# Fitting a nanobody to a PilZ domain-containing protein

How does a binder cover exposed aromatic rings while accommodating the charged groups beside them? That is the problem posed by this site on a bacterial PilZ domain-containing protein, where tryptophan, phenylalanine and tyrosine share a surface with aspartates and a lysine. All structures and binding outcomes here are computed predictions, and none comes from an experiment.

Target sequence: MASYLLYIQSRTLFGRYPGDRLMEKRNFTRVNFTVWASIKYDDHLFFGDIDNVSLQGLFFKTDQEVPLNIAVGVTVYYSSNSSIFLNAHVIRREHTGVGMQINNIDANSFVSLRNIVALHCNDQDLVMRETYRMAGCIH

Starting nanobody: QVQLQESGGGLVQPGGSLRLSCAASGSDLNIDAMGWYRQAPGKQREPVAISKTGYGPIYAEPVKGRFTISRDNAQNKVYLQMNSLKPEDTAVYYCWLRLFGSISGSWGQGTQVTVSS

Folding the sequences together gives this model.
């Protein structure tokens, strides 16, 4: 949960600034959202379910071994006719899956992701503030 | 318990075709996804084609346009039509399925496909 007081006093692009070890890093709002997805790296393609999402990251459930710190292409099969496409890297491995942080995402995919988070969060102002923090990742 | 039985493998010349079949059996199957993986000697098992209930099929890049997955949901069967086969398609092909609510899937015993002159 991000601190609103730090938000007002510090308008930095990503909570990172020259000397940013003095700045508080804010977490993104994470919502439960189960959806079919795949991750791809090199010649590997793994299918599984996303378990939760934020504007910054996703948790991908799988029993497949996925290396830490690798770059992956992620496809979220949002509906039978729509997908979210993004690039991420694996930041965490757990027994049931991997946590991933988004590196870049196209604008149409980001709108879909934002709508998912907004629908499950019930705090539109918070979601909009988090949206501005992701501006550098949206292409 | 879910049991998977593959059939349809064999030896075929380059450019040829094969049709793989897989039947799932067990009580009260609530199948989320079915598909095909393959494993060539000395390589990791890789997905080939996946059919998730409610979604269009998904194919690995090397087989797009050549392979077609289909399902018979009434009989709990999945098929893989393989056209324009190449020597690099040589592998053991495994049927795979996942039940709703499961993280893990179930595997068949595999059927050999060999593409050679």
């Amino acid at each position: 949960m991000a601190s609103y007081l730090l938000y007002i006093q510090s308008r930095t692009l990503f909570g990172r600034y020259p000397g940013d070890r003095l700045m508080e890093k804010r977490n993104f709002t994470r919502v439960n959202f189960t959806v079919w997805a795949s991750i791809k790296y090199d010649d590997h393609l793994f299918f599984g379910d996303i378990d939760n999402v934020s504007l910054q990251g996703l948790f991908f459930k799988t029993d497949q071994e996925v290396p830490l710190n690798i770059a992956v292409g992620v496809t979220v099969y949002y509906s039978s006719n729509s997908s979210i496409f993004l690039n991420a890297h694996v930041i965490r491995r757990e027994h049931t899956g991997v946590g991933m942080q988004i590196n870049n995402i196209d604008a149409n995919s980001f709108v879909s992701l934002r709508n998912i988070v907004a629908l499950h969060c019930n705090d539109q102002d918070l979601v909009m503030r988090e949206t501005y923090r992701m501006a550098g990742c949206i292409h | 318990q879910v049991q998977l039985q593959e059939s349809g493998g064999g030896l075929v010349q380059p450019g040829g075709s094969l049709r793989l079949s897989c039947a799932a059996s067990g009580s009260d199957l609530n199948i989320d996804a079915m598909g095909w993986y393959r494993q060539a000697p000395g390589k990791q098992r890789e997905p080939v084609a996946i059919s998730k209930t409610g979604y269009g099929p998904i194919y690995a890049e090397p087989v797009k346009g050549r392979f077609t997955i289909s399902r018979d949901n009434a009989q709990n069967k999945v098929y893989l039509q393989m056209n324009s086969l190449k020597p690099e398609d040589t592998a053991v092909y495994y049927c795979w399925l996942r039940l709703f609510g499961s993280i893990s899937g179930s595997w068949g015993q595999g059927t050999q496909v060999t593409v050679s002159s």

Numbering runs sequentially along each chain and follows no antibody scheme. In the binder's CDR2 loop, K52 and Y55 rest against target W36, I50 against F47, and I58 against F47 and Y77. In CDR3, R98 touches target W36 and forms a salt bridge with D49, I103 lies against K61, T62, D63 and T96, and S104 hydrogen-bonds to D63.

Each step makes substitutions in the current lead, the best binder so far, and is judged against it.

## CDR2 and CDR3 across the site

Should we expect Y55Q, I103Y and S104G to leave binding intact, or change it? Change it for the worse, the prediction says. Position 55 loses the ring that meets target W36, position 103 grows bulkier, and glycine cannot make serine's side-chain hydrogen bond to target D63. No reliable pose emerges to show which matters, and the starting design stays.

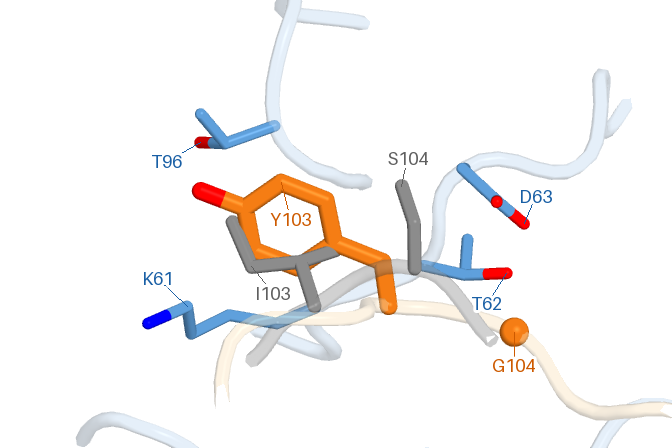
I103Y and S104G, with old side chains in gray, new ones in orange, and target K61, T62, D63 and T96 in blue. Throughout, dashed lines are the polar contacts of just the one model drawn; a bond that most other predictions lack is treated as absent in the text.

Is the variant with G54P, Y55H and G56N a downgrade from the current lead? No, it is a predicted upgrade, and all three carry forward. Neither glycine has a steady contact, whereas P54 rests on target S80 and N56 forms a backbone-to-backbone hydrogen bond with it. H55 keeps target W36, adds Y77 and S79, and hydrogen-bonds to the S79 backbone. The broader contact plausibly explains the gain, though no one substitution can claim it.

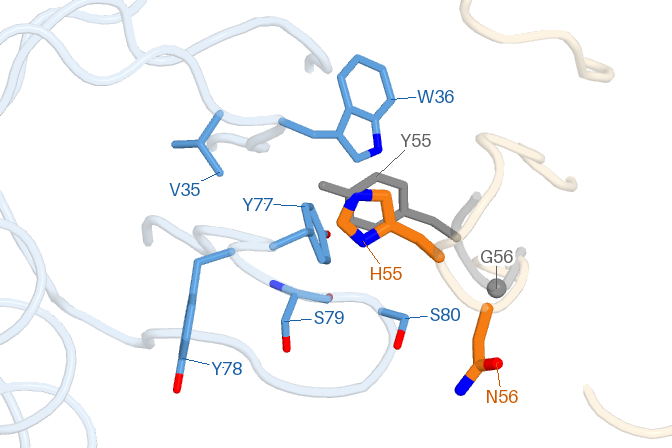
Y55H and G56N beside target W36, Y77, S79 and S80.

Do K52Q, P54W and S104Y make a gain-of-binding variant? No, predicted binding falls sharply. Glutamine replaces the lysine lying on target W36, while large rings replace small residues near target S80 and D63. Crowding is possible, but the pose is too uncertain to tell.

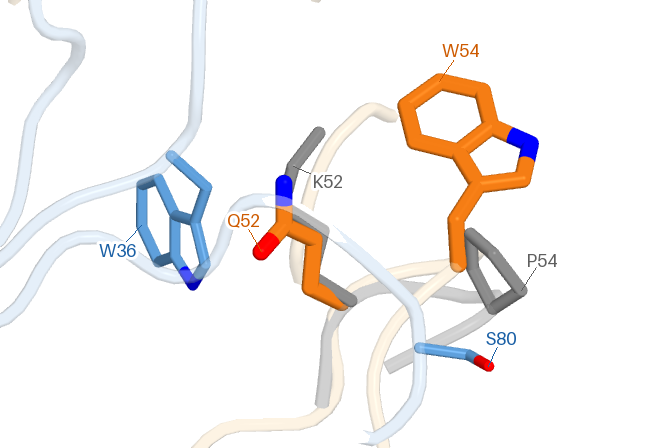
P54W and K52Q laid onto the earlier design's pose, with target W36 and S80.

With I58L and I103F, is binding tightened or loosened? Greatly loosened, by the look of the model, which finds no convincing pose. The original isoleucines meet target F47 and Y77 at one site and the patch around target K61 at the other. Both replacements remain hydrophobic, suggesting that shape matters in at least one place.

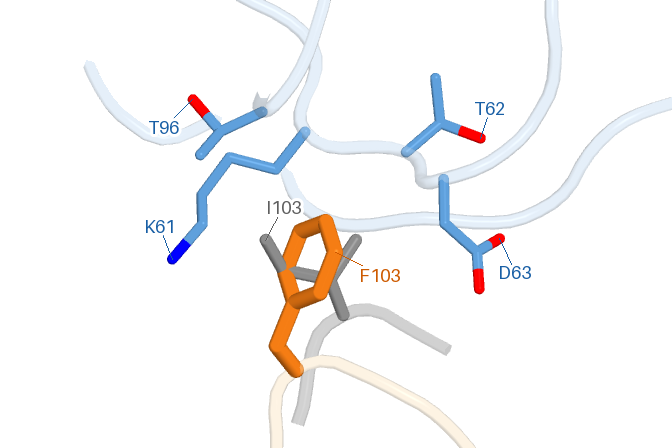
I103F with target K61, T62, D63 and T96.

Are I58E and I103L likely to preserve binding, or alter it? They alter it, much for the worse in the prediction. Glutamate brings a charge to a position that covers target F47 and Y77, and leucine shifts the branch point of the side chain facing target K61 to D63. Burying a carboxylate could be costly, but no dependable pose confirms this.

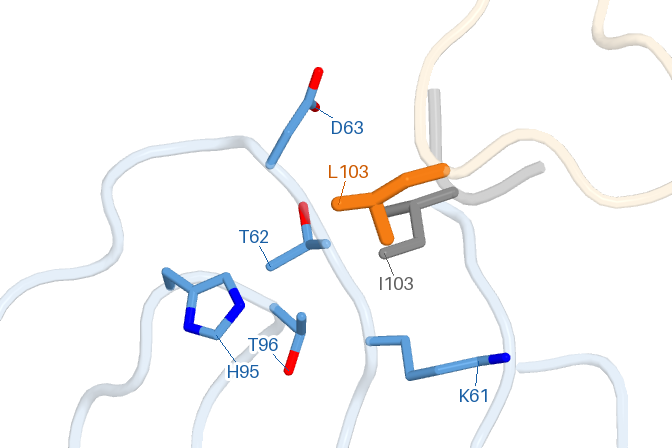
I103L with target K61, T62, D63, H95 and T96.

## Around target W36 and D49

Should W96Y, R98P and S104F together be considered a downgrade? Yes, a large predicted one, with no settled pose. Binder W96 and S104 only graze target W36 and D63, respectively, whereas R98 both covers W36 and pairs with D49. Proline removes that charge and constrains the backbone, although the other substitutions may contribute.

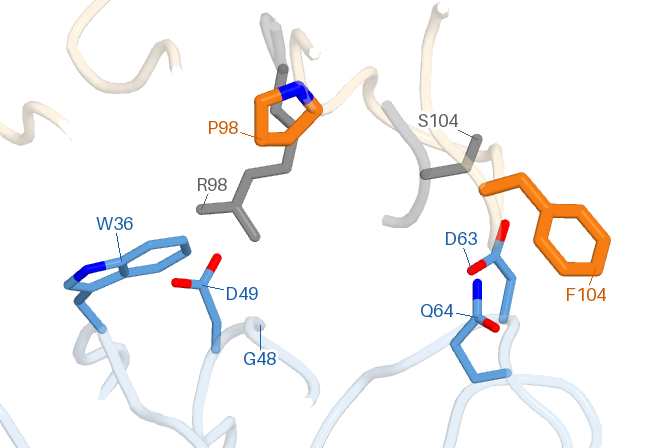
R98P and S104F laid onto the earlier design's pose, near target W36, D49 and D63.

Does R98S alone gain binding? No, it is predicted to lose a great deal, and the binder can no longer be placed reliably. Arginine's long side chain can lie along target W36 while its positive tip meets D49. Serine has neither the reach nor the charge, so the loss probably reflects one or both roles.

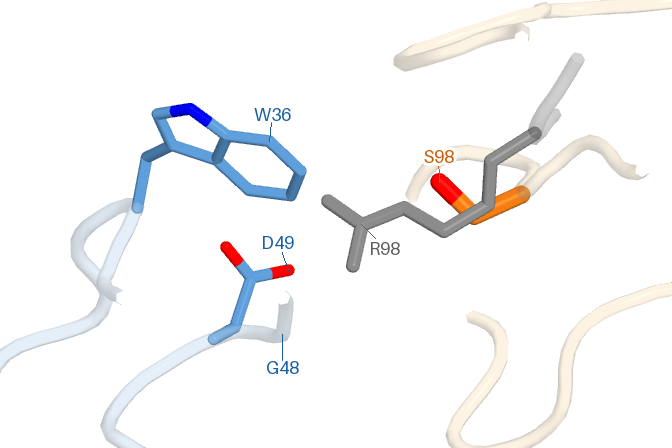
R98S beside target W36, G48 and D49.

Does A33G tighten binding or loosen it? It loosens it markedly in the model, leaving the pose unresolved. Binder A33, in CDR1, only brushes target W36, so its contact hardly explains an effect this large. Glycine may make the backbone too flexible or leave a gap beside the ring.

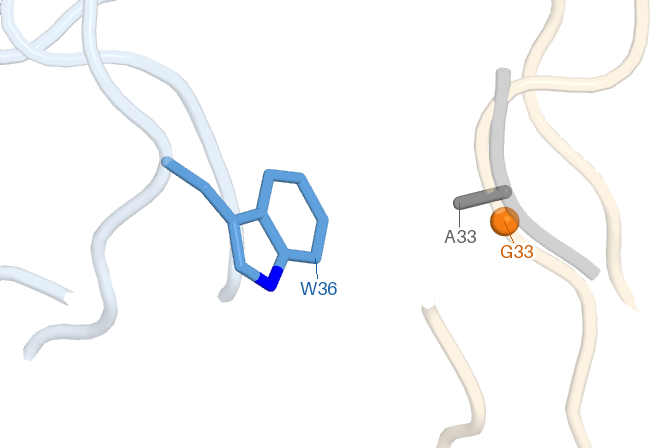
A33G next to target W36.

Would I50N, K52L and H55F leave binding as it is? No, the prediction is far worse, with no trustworthy pose. Asparagine puts a polar amide where isoleucine covers target F47, and leucine replaces the long lysine on target W36. Phenylalanine lacks the ring nitrogens that let histidine hydrogen-bond near target S79. Any of these could be responsible.

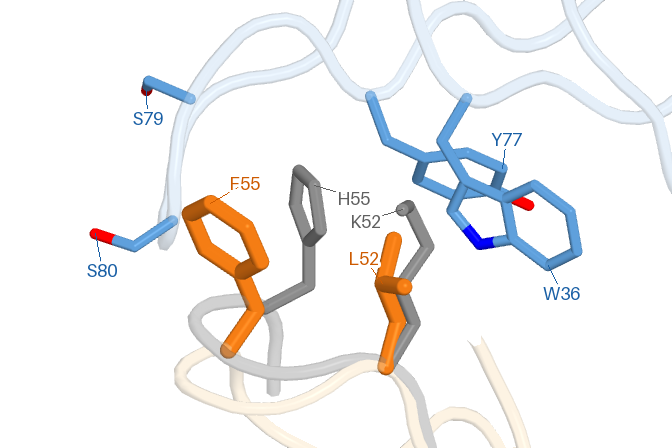
H55F and K52L laid onto the earlier design's pose, with target W36, Y77, S79 and S80.

## The target's K61 to D63 patch and F47 face

Is I103G a downgrade from the current lead? Yes, a steep one by prediction, and no clear pose remains. Glycine removes the whole side chain that lies against target K61, T62, D63 and T96. Even polar residues offer carbon surfaces for packing, and covering these appears to help anchor CDR3.

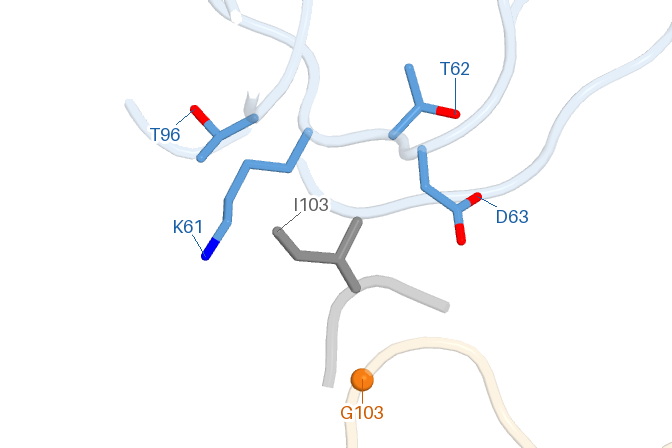
I103G with target K61, T62, D63 and T96.

Should I50L count as a gain-of-binding substitution? No, it loses predicted binding. Both isomers touch target F47, so the contacts do not explain the difference. Isoleucine branches nearer the backbone, which may suit the local shape better.

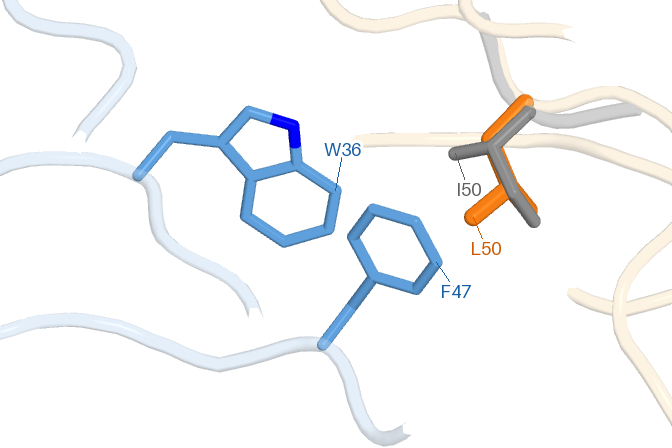
I50L beside target W36 and F47.

With I58F, is the hold on the target tighter or looser? Tighter, as modelled, and F58 joins the current lead. Isoleucine touches target F47 and Y77, while phenylalanine touches L45 and F47. The larger, flat ring exchanges one partner for another and plausibly fits this hydrophobic pair more closely.

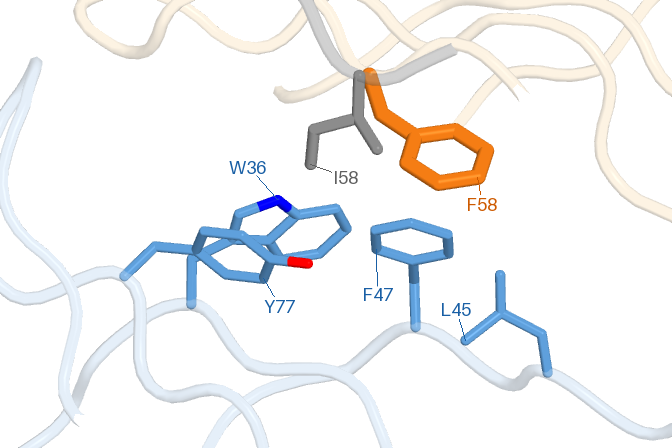
I58F among target W36, L45, F47 and Y77.

Should we expect F58I and I103F to keep binding intact, or change it? Change it, with a large predicted loss. Position 58 gives up target L45 and returns to Y77, undoing the preceding gain. F103 meets the same target residues as isoleucine, and binder I50 picks up target W36. The reversal probably accounts for some of the loss, but the contacts reveal no particular fault in F103.

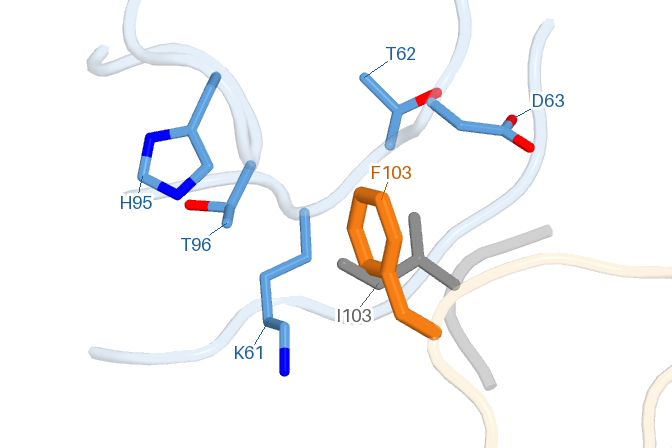
I103F against target K61, T62, D63, H95 and T96.

## The CDR2 tip and its neighbors

Is the variant carrying H55L and S102R a downgrade? No, it is computed to be an upgrade, and both enter the current lead. L55 gives up histidine's hydrogen bond to the target S79 backbone but packs against W36, Y77 and S79. Position 102, in CDR3, has no steady contact before or after. Leucine may suit the two aromatic rings, though an indirect effect of arginine cannot be excluded.

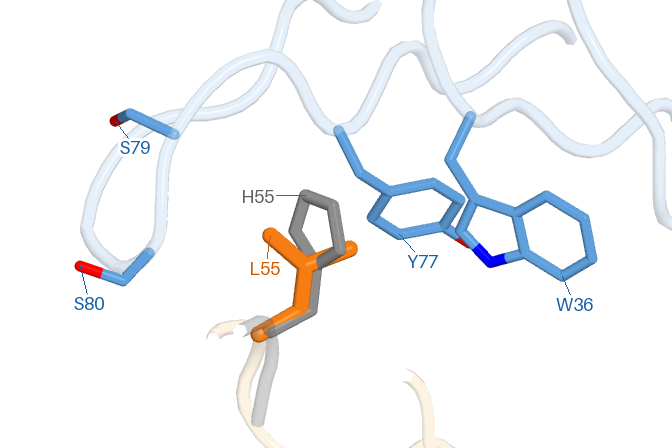
H55L with target W36, Y77, S79 and S80.

Do F58L and R98S bring a gain in binding? No, they bring a heavy predicted loss and an undetermined pose. The binder gives up both its ring on target L45 and F47 and its salt bridge to target D49. R98S is already damaging alone, so this step says little about leucine.

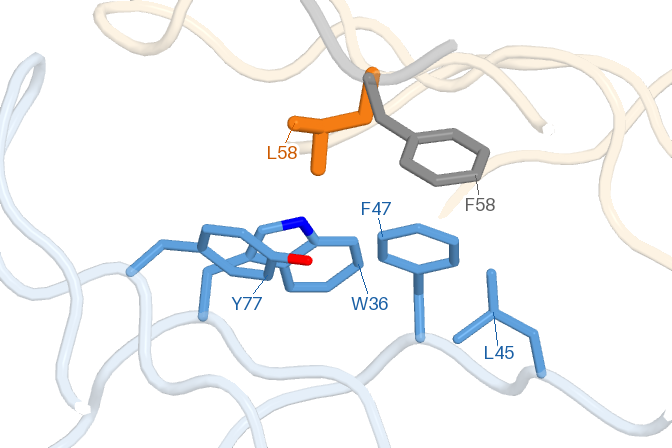
F58L among target W36, L45, F47 and Y77.

With L55Y, N56S and F58L, is binding tightened or loosened? Much loosened, according to the model. Y55 keeps leucine's partners and hydrogen-bonds to the target Y77 backbone, while S56 makes a backbone hydrogen bond with target S80, which N56 now only skims. However, L58 trades target L45 for W36 and Y77, and binder A33 loses its contact with W36. The added bonds apparently fail to offset the altered packing.

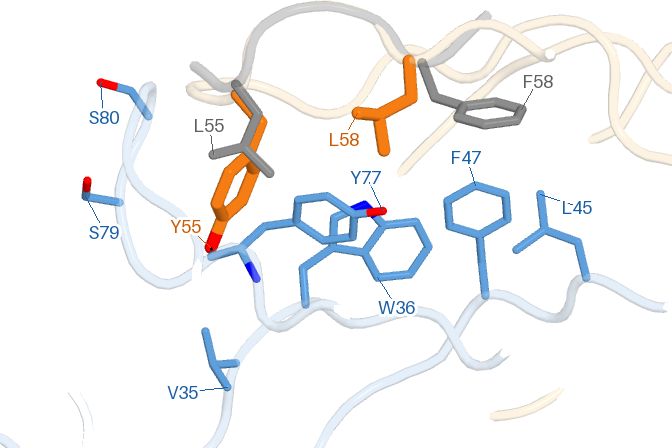
L55Y and F58L with target W36, L45, F47, Y77 and S79.

Would N56F, F58M and R98Y leave binding untouched, or shift it? They shift it far downward in the prediction. A bulky ring arrives near target S80, flexible methionine replaces the ring on target L45 and F47, and tyrosine cannot supply a positive charge for target D49. Losing arginine is a likely cause, given R98S, but there is no credible pose to inspect.

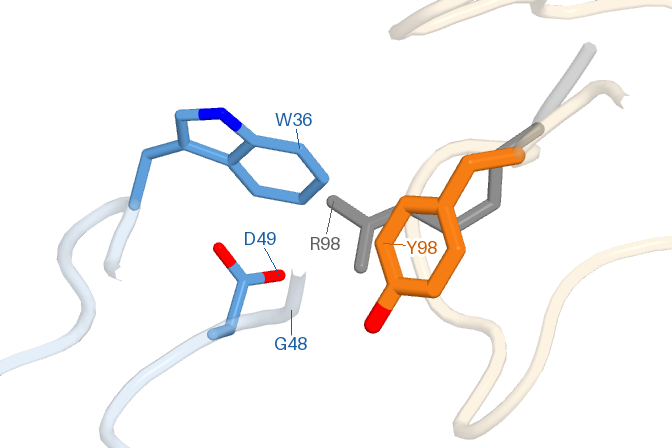
R98Y beside target W36, G48 and D49.

Should P54G with L55Y be considered a downgrade? Yes, a predicted downgrade, so the current lead stays. Position 54 makes only glancing contact with target S80 either way. Y55 again keeps target W36, Y77 and S79 and bonds to the Y77 backbone, and binder A33 again loses W36. That recurrence suggests tyrosine disturbs nearby packing, though glycine's flexibility may also count.

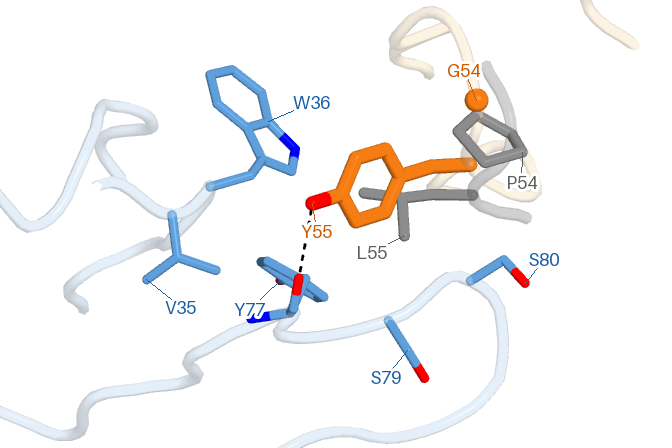
L55Y and P54G with target W36, Y77, S79 and S80.

## The whole interface

The best design carries G54P, Y55L, G56N, I58F and S102R. Its predicted binding is far better than that of the starting nanobody, and its interface is modelled with moderate confidence.

Final sequence: QVQLQESGGGLVQPGGSLRLSCAASGSDLNIDAMGWYRQAPGKQREPVAISKTPLNPFYAEPVKGRFTISRDNAQNKVYLQMNSLKPEDTAVYYCWLRLFGRISGSWGQGTQVTVSS

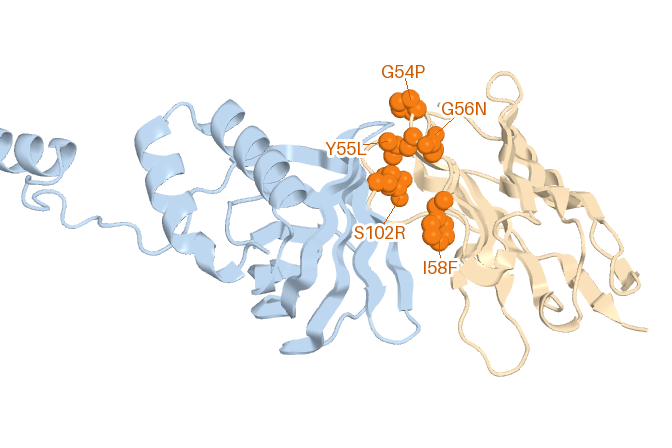
The final complex, with the target in pale blue, the binder in pale orange, and side chains that differ from the start as orange spheres.

What does this target want from a binder? The predictions favor close packing over its aromatic face, with a positive charge alongside. Binder R98 serves both needs by covering target W36 and pairing with D49, which also lies near the like charge of binder D32. Binder A33, K52 and L55 complete the cover of W36, with alanine preferred to glycine at 33.

Over target F47, the predictions favor isoleucine at binder position 50 and phenylalanine at 58, whose ring also reaches target L45. The framework adds untested contacts, from binder P47 to target L45 and F47 and from binder Q44 to target H44. At the target's K61 to D63 patch, no variant replacing binder I103 improves on it, and neighboring S104 supplies a hydrogen bond. Binder P54, L55, N56 and R102 are supported only in combinations.

The predictions argue against stripping the side chains at binder positions 33, 98 and 103, assuming that leucine can stand in for isoleucine, and accepting extra hydrogen bonds at the expense of packing on target W36 and L45.